Side-chain substitutions in a minibinder against a bacterial LUD domain-containing protein

Target, a bacterial LUD domain-containing protein: MSLTTELVDWTHEQKCRKAVAALEKNGFTAVYCPSGREAFDYILTEAVDARSIGFGGSLSVVDLQVIDRLREMDKELLIHGLPGLSLEERVAIMRRQLTCDLFLTGTNALTLSGWLVNIDATGNRVASMFFGPRTVIVVAGRNKIVDGGVTEAIARVKEWASPPNARRLSYKTPCATTGFCSDCNSPDRICRITTVIDRNPRLTDLRVLVVNEDMGL

Starting binder, 64 residues: MTRLEEYKEYFEKRVKFYRETRPGLSKINIYYLAMDDVLQHIFLTGKIDEDPEAVDEFFNSYKQ

A model of the two together, with the target as the first chain:
Amino acid sequence: MSLTTELVDWTHEQKCRKAVAALEKNGFTAVYCPSGREAFDYILTEAVDARSIGFGGSLSVVDLQVIDRLREMDKELLIHGLPGLSLEERVAIMRRQLTCDLFLTGTNALTLSGWLVNIDATGNRVASMFFGPRTVIVVAGRNKIVDGGVTEAIARVKEWASPPNARRLSYKTPCATTGFCSDCNSPDRICRITTVIDRNPRLTDLRVLVVNEDMGL
Amino acid sequence: MTRLEEYKEYFEKRVKFYRETRPGLSKINIYYLAMDDVLQHIFLTGKIDEDPEAVDEFFNSYKQ
Repeated sequence: MSLTTELVDWTHEQKCRKAVAALEKNGFTAVYCPSGREAFDYILTEAVDARSIGFGGSLSVVDLQVIDRLREMDKELLIHGLPGLSLEERVAIMRRQLTCDLFLTGTNALTLSGWLVNIDATGNRVASMFFGPRTVIVVAGRNKIVDGGVTEAIARVKEWASPPNARRLSYKTPCATTGFCSDCNSPDRICRITTVIDRNPRLTDLRVLVVNEDMGL
Repeated sequence: MTRLEEYKEYFEKRVKFYRETRPGLSKINIYYLAMDDVLQHIFLTGKIDEDPEAVDEFFNSYKQ
């Protein structure tokens, strides 16, 4: 392994650990995960005592491949994206996620000061992040860490996450074509809800797994 | 193109995309991501009320 690779790896670890320390200072439970394996193991351990498990549709969580293993456990899995469900069943599942024991999701951004910043369209994911589920586990890859404050985090989500998500979903927003946010008024605008969670919510056990790998988008 | 054909084509494109970009994911994870994409597409385009039968028929096509 080259010296340059070792120094970059050291820098990634330092940023992850700084984010963890900041999250802990803000009252969240936070865990440094050297890789996705530690996040996978953490989730499976927490799932043992959960009867119902909800999912926010996060690519970060799907990339861990926890769903396959959780299906082998005797749990109620609230997965609105599985095949074999009617539209009404999917919407009902999304509403039930608000009252599940354990909710698994990602985040759009995590500041080095320990704040979770998200921009959402439908709202089901962000609603479940701060109220409803007993325990929330947020999986945050190192690529989600932002070196600025909230204003910079929102800007980076709009510049780096929203355009590829709009393109992925075939929306007719300007950013899906140009790759740049123009703060549009398109009917297809996906940037409809902005949330900032800067302290652990009083009634939600919100836990953040900071993973020293790139996860999701 | 009918509304049903539009949803089927979109879903199949999303499945192909996830198979190509994440070849290590199991079929259940790929279908989950693709179905969630279709669901969000349908919600945000506001077309559910225009052809609710097409929406129902689409989801019934993938009960397995």

The site ran from target L59, V62, D63, D68 and R71, across the I79–G84 loop and the helix bearing L87, R90 and M94, to R168, L169 and Y171. The binder laid its second helix along this surface, flanked by its first and third helices. All structures and binding outcomes described here were computed rather than measured. Each variant was compared with its parent, the best design up to that point.

The first variant carried Y10->R + R22->V + M35->S + I48->L and was predicted to bind far less readily. In the parent, these residues had met target L169, D63, G81 and L87, respectively. Valine could not preserve the salt bridge to D63, but no reliable pose emerged and no single substitution could be blamed.

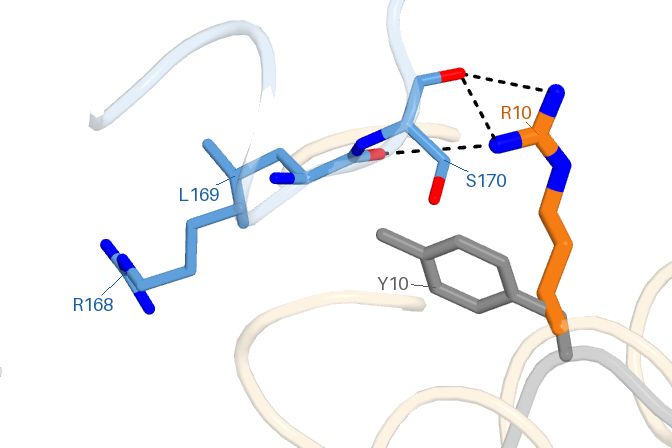
Binder Y10->R near target R168, L169 and S170, with the old side chain gray, the new one orange and target residues blue. These views use one predicted model apiece and draw its polar contacts as dashes; the text goes by what most predictions agree on, which may be fewer bonds.

With Y10->E in place, the binder appeared to match the parent in predicted binding. This first-helix tyrosine had rested on target L169 and hydrogen-bonded to its backbone. Glutamate bonded to target S170 instead, while binder R14 took over the L169 contacts, perhaps compensating. The parent was retained.

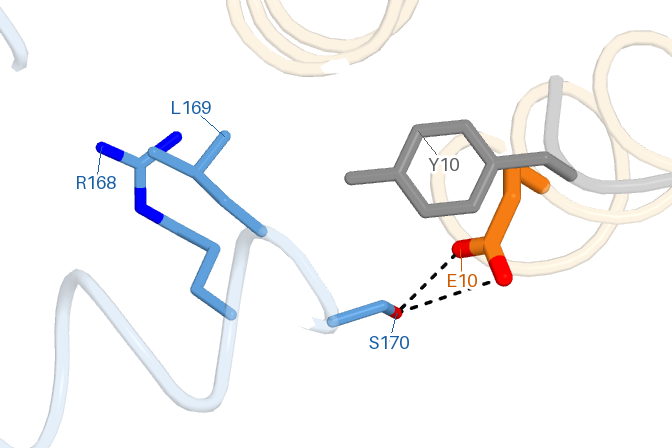
Binder Y10->E near target R168, L169 and S170.

Relative to the parent, S26->N + K63->L gave an equivalent predicted binder and was not kept. Asparagine preserved the loop's hydrogen bond to target D68, and leucine reached target L85 as well as G84. Binder I28, meanwhile, lost touch with target R71 and L82.

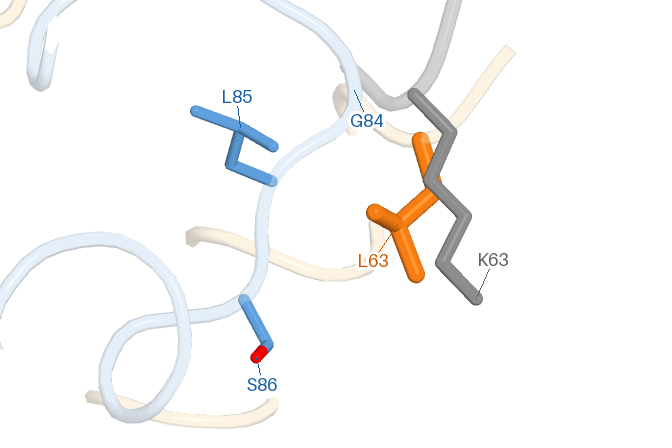
Binder K63->L near target G84, L85 and S86.

Carrying R14->K + I28->R + D36->G + F43->E, the binder was expected to bind less readily and could not be placed with confidence. In the parent, R14 and D36 had hydrogen-bonded to target R168 and H80, I28 had lain against target R71 and L82, and F43 had covered target L87, V91 and M94. Placing arginine beside arginine, or a carboxylate on a nonpolar patch, may have contributed.

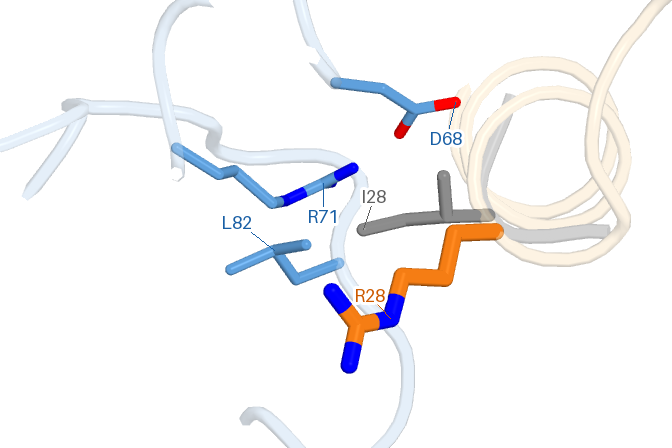
Binder I28->R near target D68, R71 and L82.

With S26->A + L39->K + I48->K + K63->R in place, predicted binding fell far below the parent's. The original residues had contacted target D68, R90, L87 and G84, respectively. No dependable pose was obtained, so the missing serine hydroxyl and repulsion near target R90 remained only possible causes.

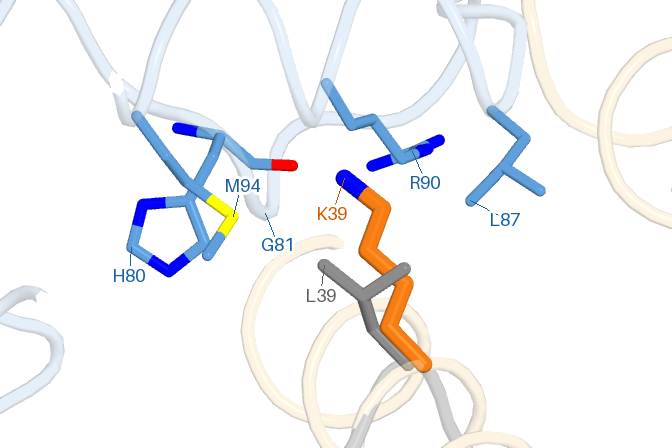
Binder L39->K, laid onto the earlier design's pose, near target H80, L87, R90 and M94.

Relative to the parent, Y32->Q + H41->Y made a better predicted binder, which became the new parent. In the second helix, glutamine gave up tyrosine's hydrogen bond to the target G57 backbone and formed one with R71, while staying against I79 and G81. Binder Y41 settled against target Y171, which histidine had only grazed, plausibly because it offered a larger ring. Either substitution could have contributed.

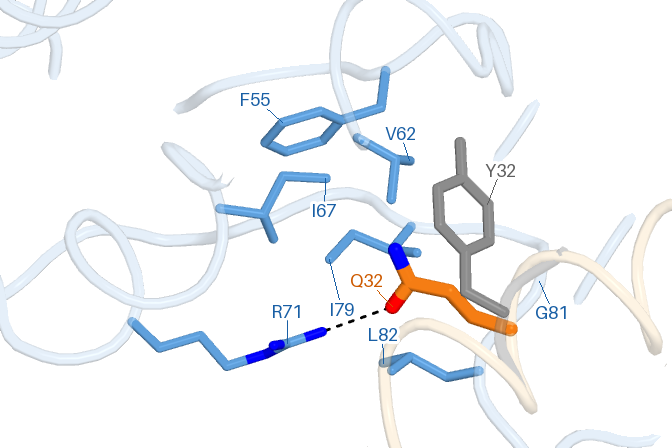
Binder Y32->Q near target V62, I67, R71, I79 and G81.

The next variant carried L44->V; it was predicted to bind more readily and was carried forward. Leucine had contacted target A121 and Y171, whereas valine contacted Y171 and D188. Neighboring binder T45 gained the same partners, suggesting that a shorter side chain let the end of the second helix seat more closely.

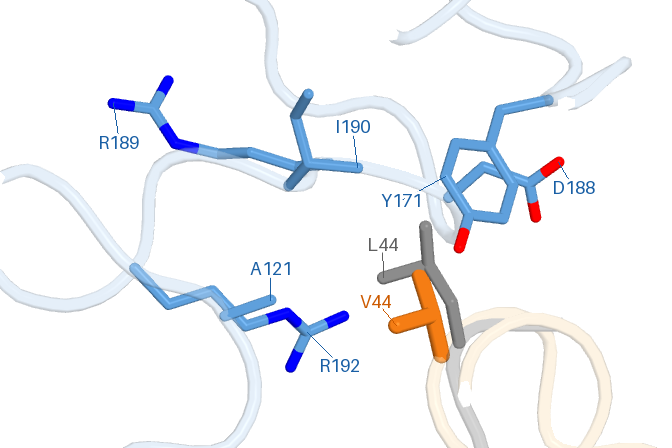
Binder L44->V near target A121, Y171 and D188.

With the reversion Q32->Y in place, the binder was predicted to underperform the parent. Glutamine had lain against target I79, G81 and L82; tyrosine recovered the G57 backbone hydrogen bond and reached V62 and I67. These added contacts did not explain the decline, but the isolated change showed that glutamine was preferred in this background.

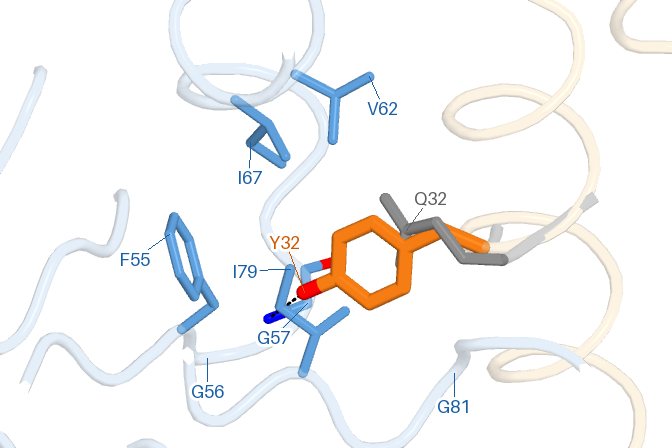
Binder Q32->Y near target G57, V62, I67, I79 and G81.

Relative to the parent, Y10->M + R14->Q + Y31->E + M35->L improved predicted binding, and all four were kept. Glutamine retained the hydrogen bond to the target R168 backbone and added one to its side chain, while removing a nearby positive charge. Binder L35 met target P83, where methionine had met G81, and binder M10 and E31 only brushed the target. Relief of charge repulsion was a plausible reason, though it was not isolated.

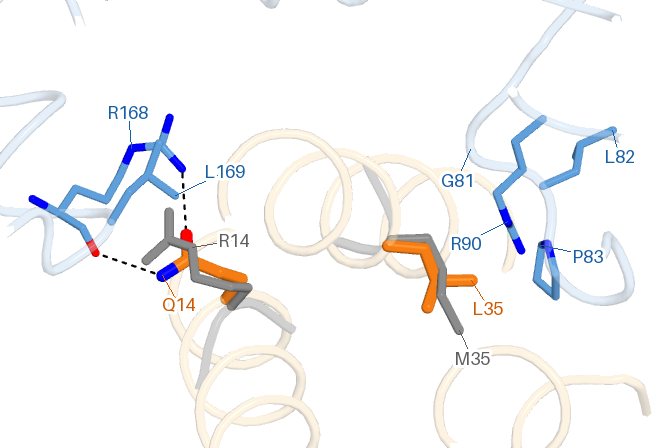
Binder R14->Q + M35->L near target G81, P83, R168 and L169.

Bearing R22->M, the binder was predicted to bind far less readily. This loop arginine had formed a salt bridge with target D63 and a hydrogen bond with the G216 backbone. Methionine could supply neither and leaned on target V62, while binder Q14 lost its hold on target R168 and L169. The arginine may therefore have helped position the first helix as well.

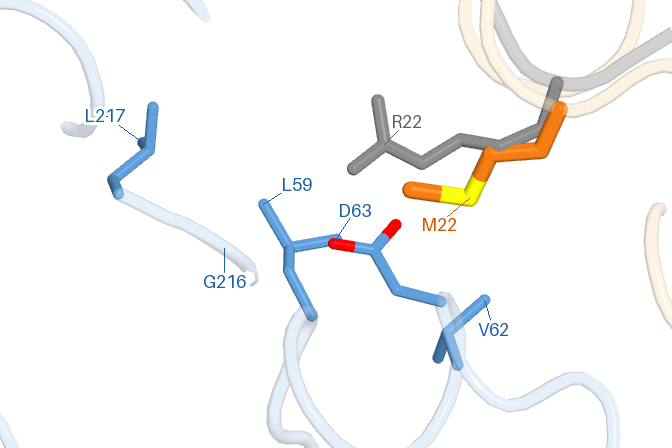
Binder R22->M near target V62, D63 and G216.

With R22->I in place, the modelled binder also underperformed the parent, though less severely. Isoleucine touched target V62 and Q65, and new hydrogen bonds appeared elsewhere, but the links to target D63 and G216 were again absent. Both replacements suggested that nonpolar contact could not stand in for arginine's charge and hydrogen bonding.

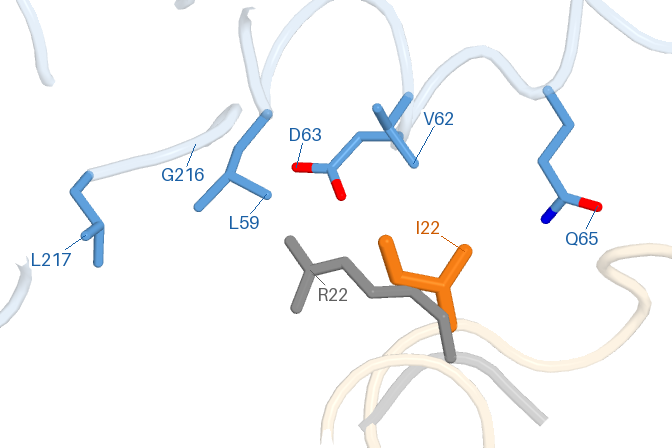
Binder R22->I near target V62, D63, Q65 and G216.

Relative to the parent, N29->A made a poorer predicted binder. Early in the second helix, asparagine had hydrogen-bonded to target D68 and R71, which alanine scarcely reached. An amide, being both donor and acceptor, probably suited this oppositely charged pair.

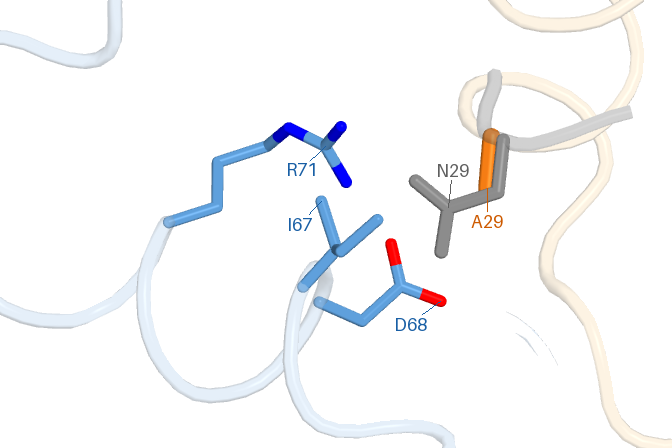
Binder N29->A near target I67, D68 and R71.

Another variant carried L39->F + V44->S and was expected to bind less readily. Phenylalanine extended leucine's contact with target R90 to L87 and M94, but binder F43 lost L87. Serine only skimmed target Y171, where valine had rested. Competition between the phenylalanines or lost nonpolar contact could have been responsible.

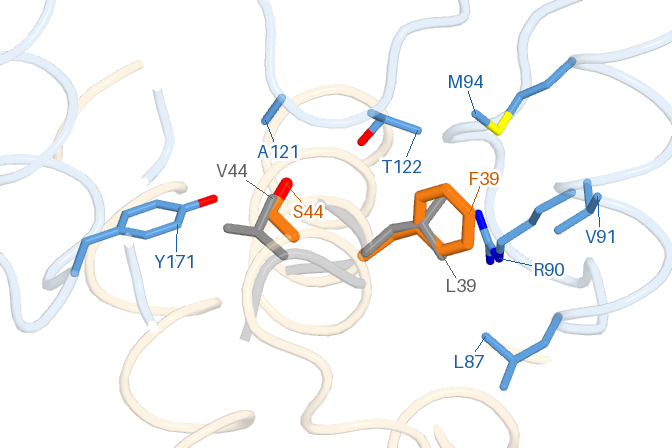
Binder L39->F + V44->S near target L87, R90, M94 and Y171.

With Q14->M + Y18->V + I28->V + Y41->Q in place, computed binding fell below the parent's. Positions 14 and 18 lost their hydrogen bonds to target R168, and the shorter V28 hardly reached target R71 and L82. Binder Q41 still touched target Y171, but without the backbone hydrogen bond. The effects of these losses could not be separated.

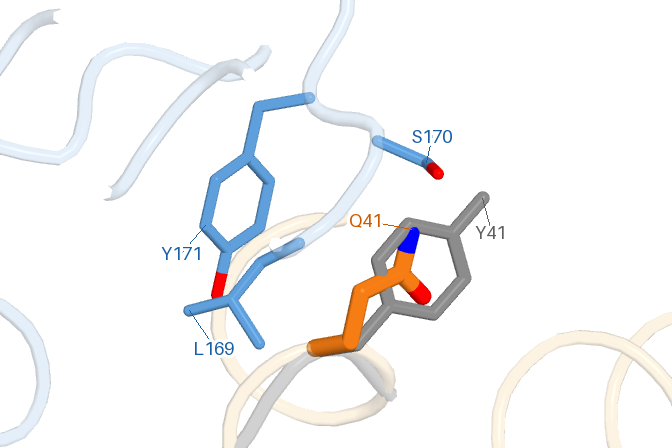
Binder Y41->Q near target L169, S170 and Y171.

Relative to the parent, F43->M + Y62->F left predicted binding about the same and was not adopted. Methionine exchanged target L87 and V91 for M94 and T122. In the third helix, binder F62 lay against target P83, and the backbone hydrogen bond to G84 was lost. The exchanges apparently balanced.

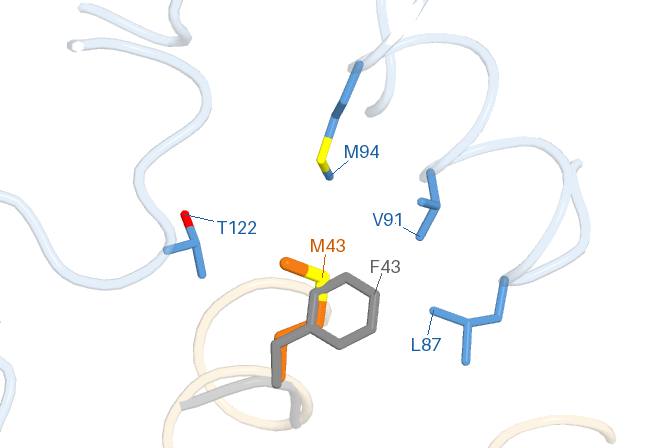
Binder F43->M near target L87, V91, M94 and T122.

Carrying Y18->D + D36->L + D37->M + T45->Q, the binder was predicted to bind far less readily. Binder D18 formed a salt bridge with target R168, and Q45 a hydrogen bond with target D188. However, replacing the second-helix aspartates removed a hydrogen bond to target H80 and the original salt bridge to R168. Nonpolar side chains facing these polar partners may have outweighed the gains.

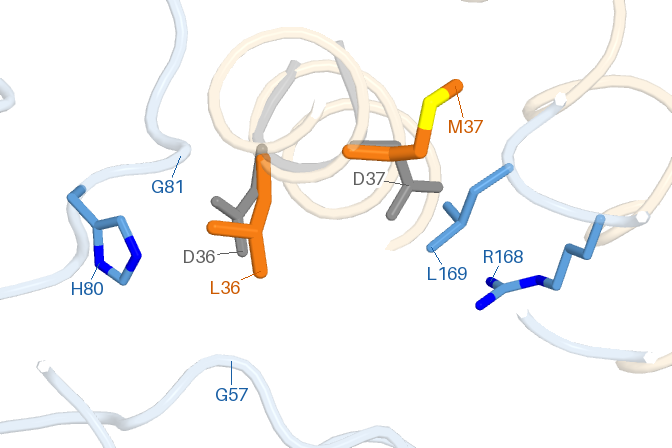
Binder D36->L + D37->M near target G57, H80, G81, R168 and L169.

The best design overall combined Y10->M + R14->Q + Y31->E + Y32->Q + M35->L + H41->Y + L44->V. It was predicted to bind far better than the starting binder, with a confidently modelled interface.

Final binder: MTRLEEYKEMFEKQVKFYRETRPGLSKINIEQLALDDVLQYIFVTGKIDEDPEAVDEFFNSYKQ

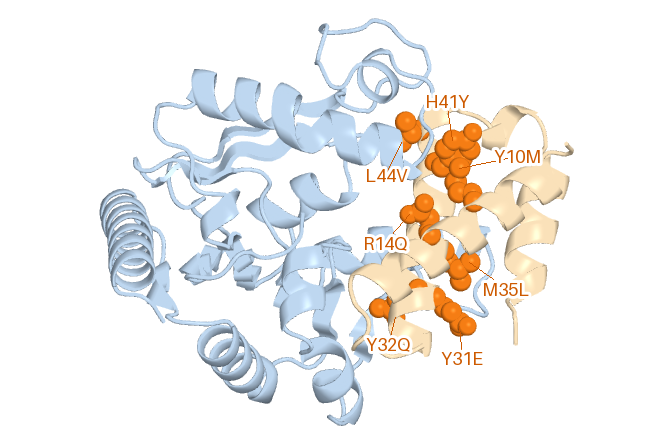
The final complex, with the target pale blue, the binder pale orange and side chains that differ from the start as orange spheres.

The predictions favored a binder that met this target's charged residues with complementary polar groups. Single substitutions gave the clearest preferences: arginine at binder position 22 for target D63 and G216, asparagine at 29 for D68 and R71, glutamine over tyrosine at 32 beside I79 and G81, and valine over leucine at 44 against Y171. Combined substitutions gave less certain support to a neutral amide at binder position 14 and tyrosine at 18 near target R168, aspartates at 36 and 37 for H80 and R168, and tyrosine at 41 against Y171. Nonpolar side chains at binder positions 28, 35, 39, 43 and 48 covered the target's L82–V91 stretch, while positions 10, 26, 43, 62 and 63 tolerated some change. The predictions disfavored replacing binder R22 or N29 with nonpolar residues and, more tentatively, removing the paired aspartates or introducing charge at positions 28, 39, 43 and 48.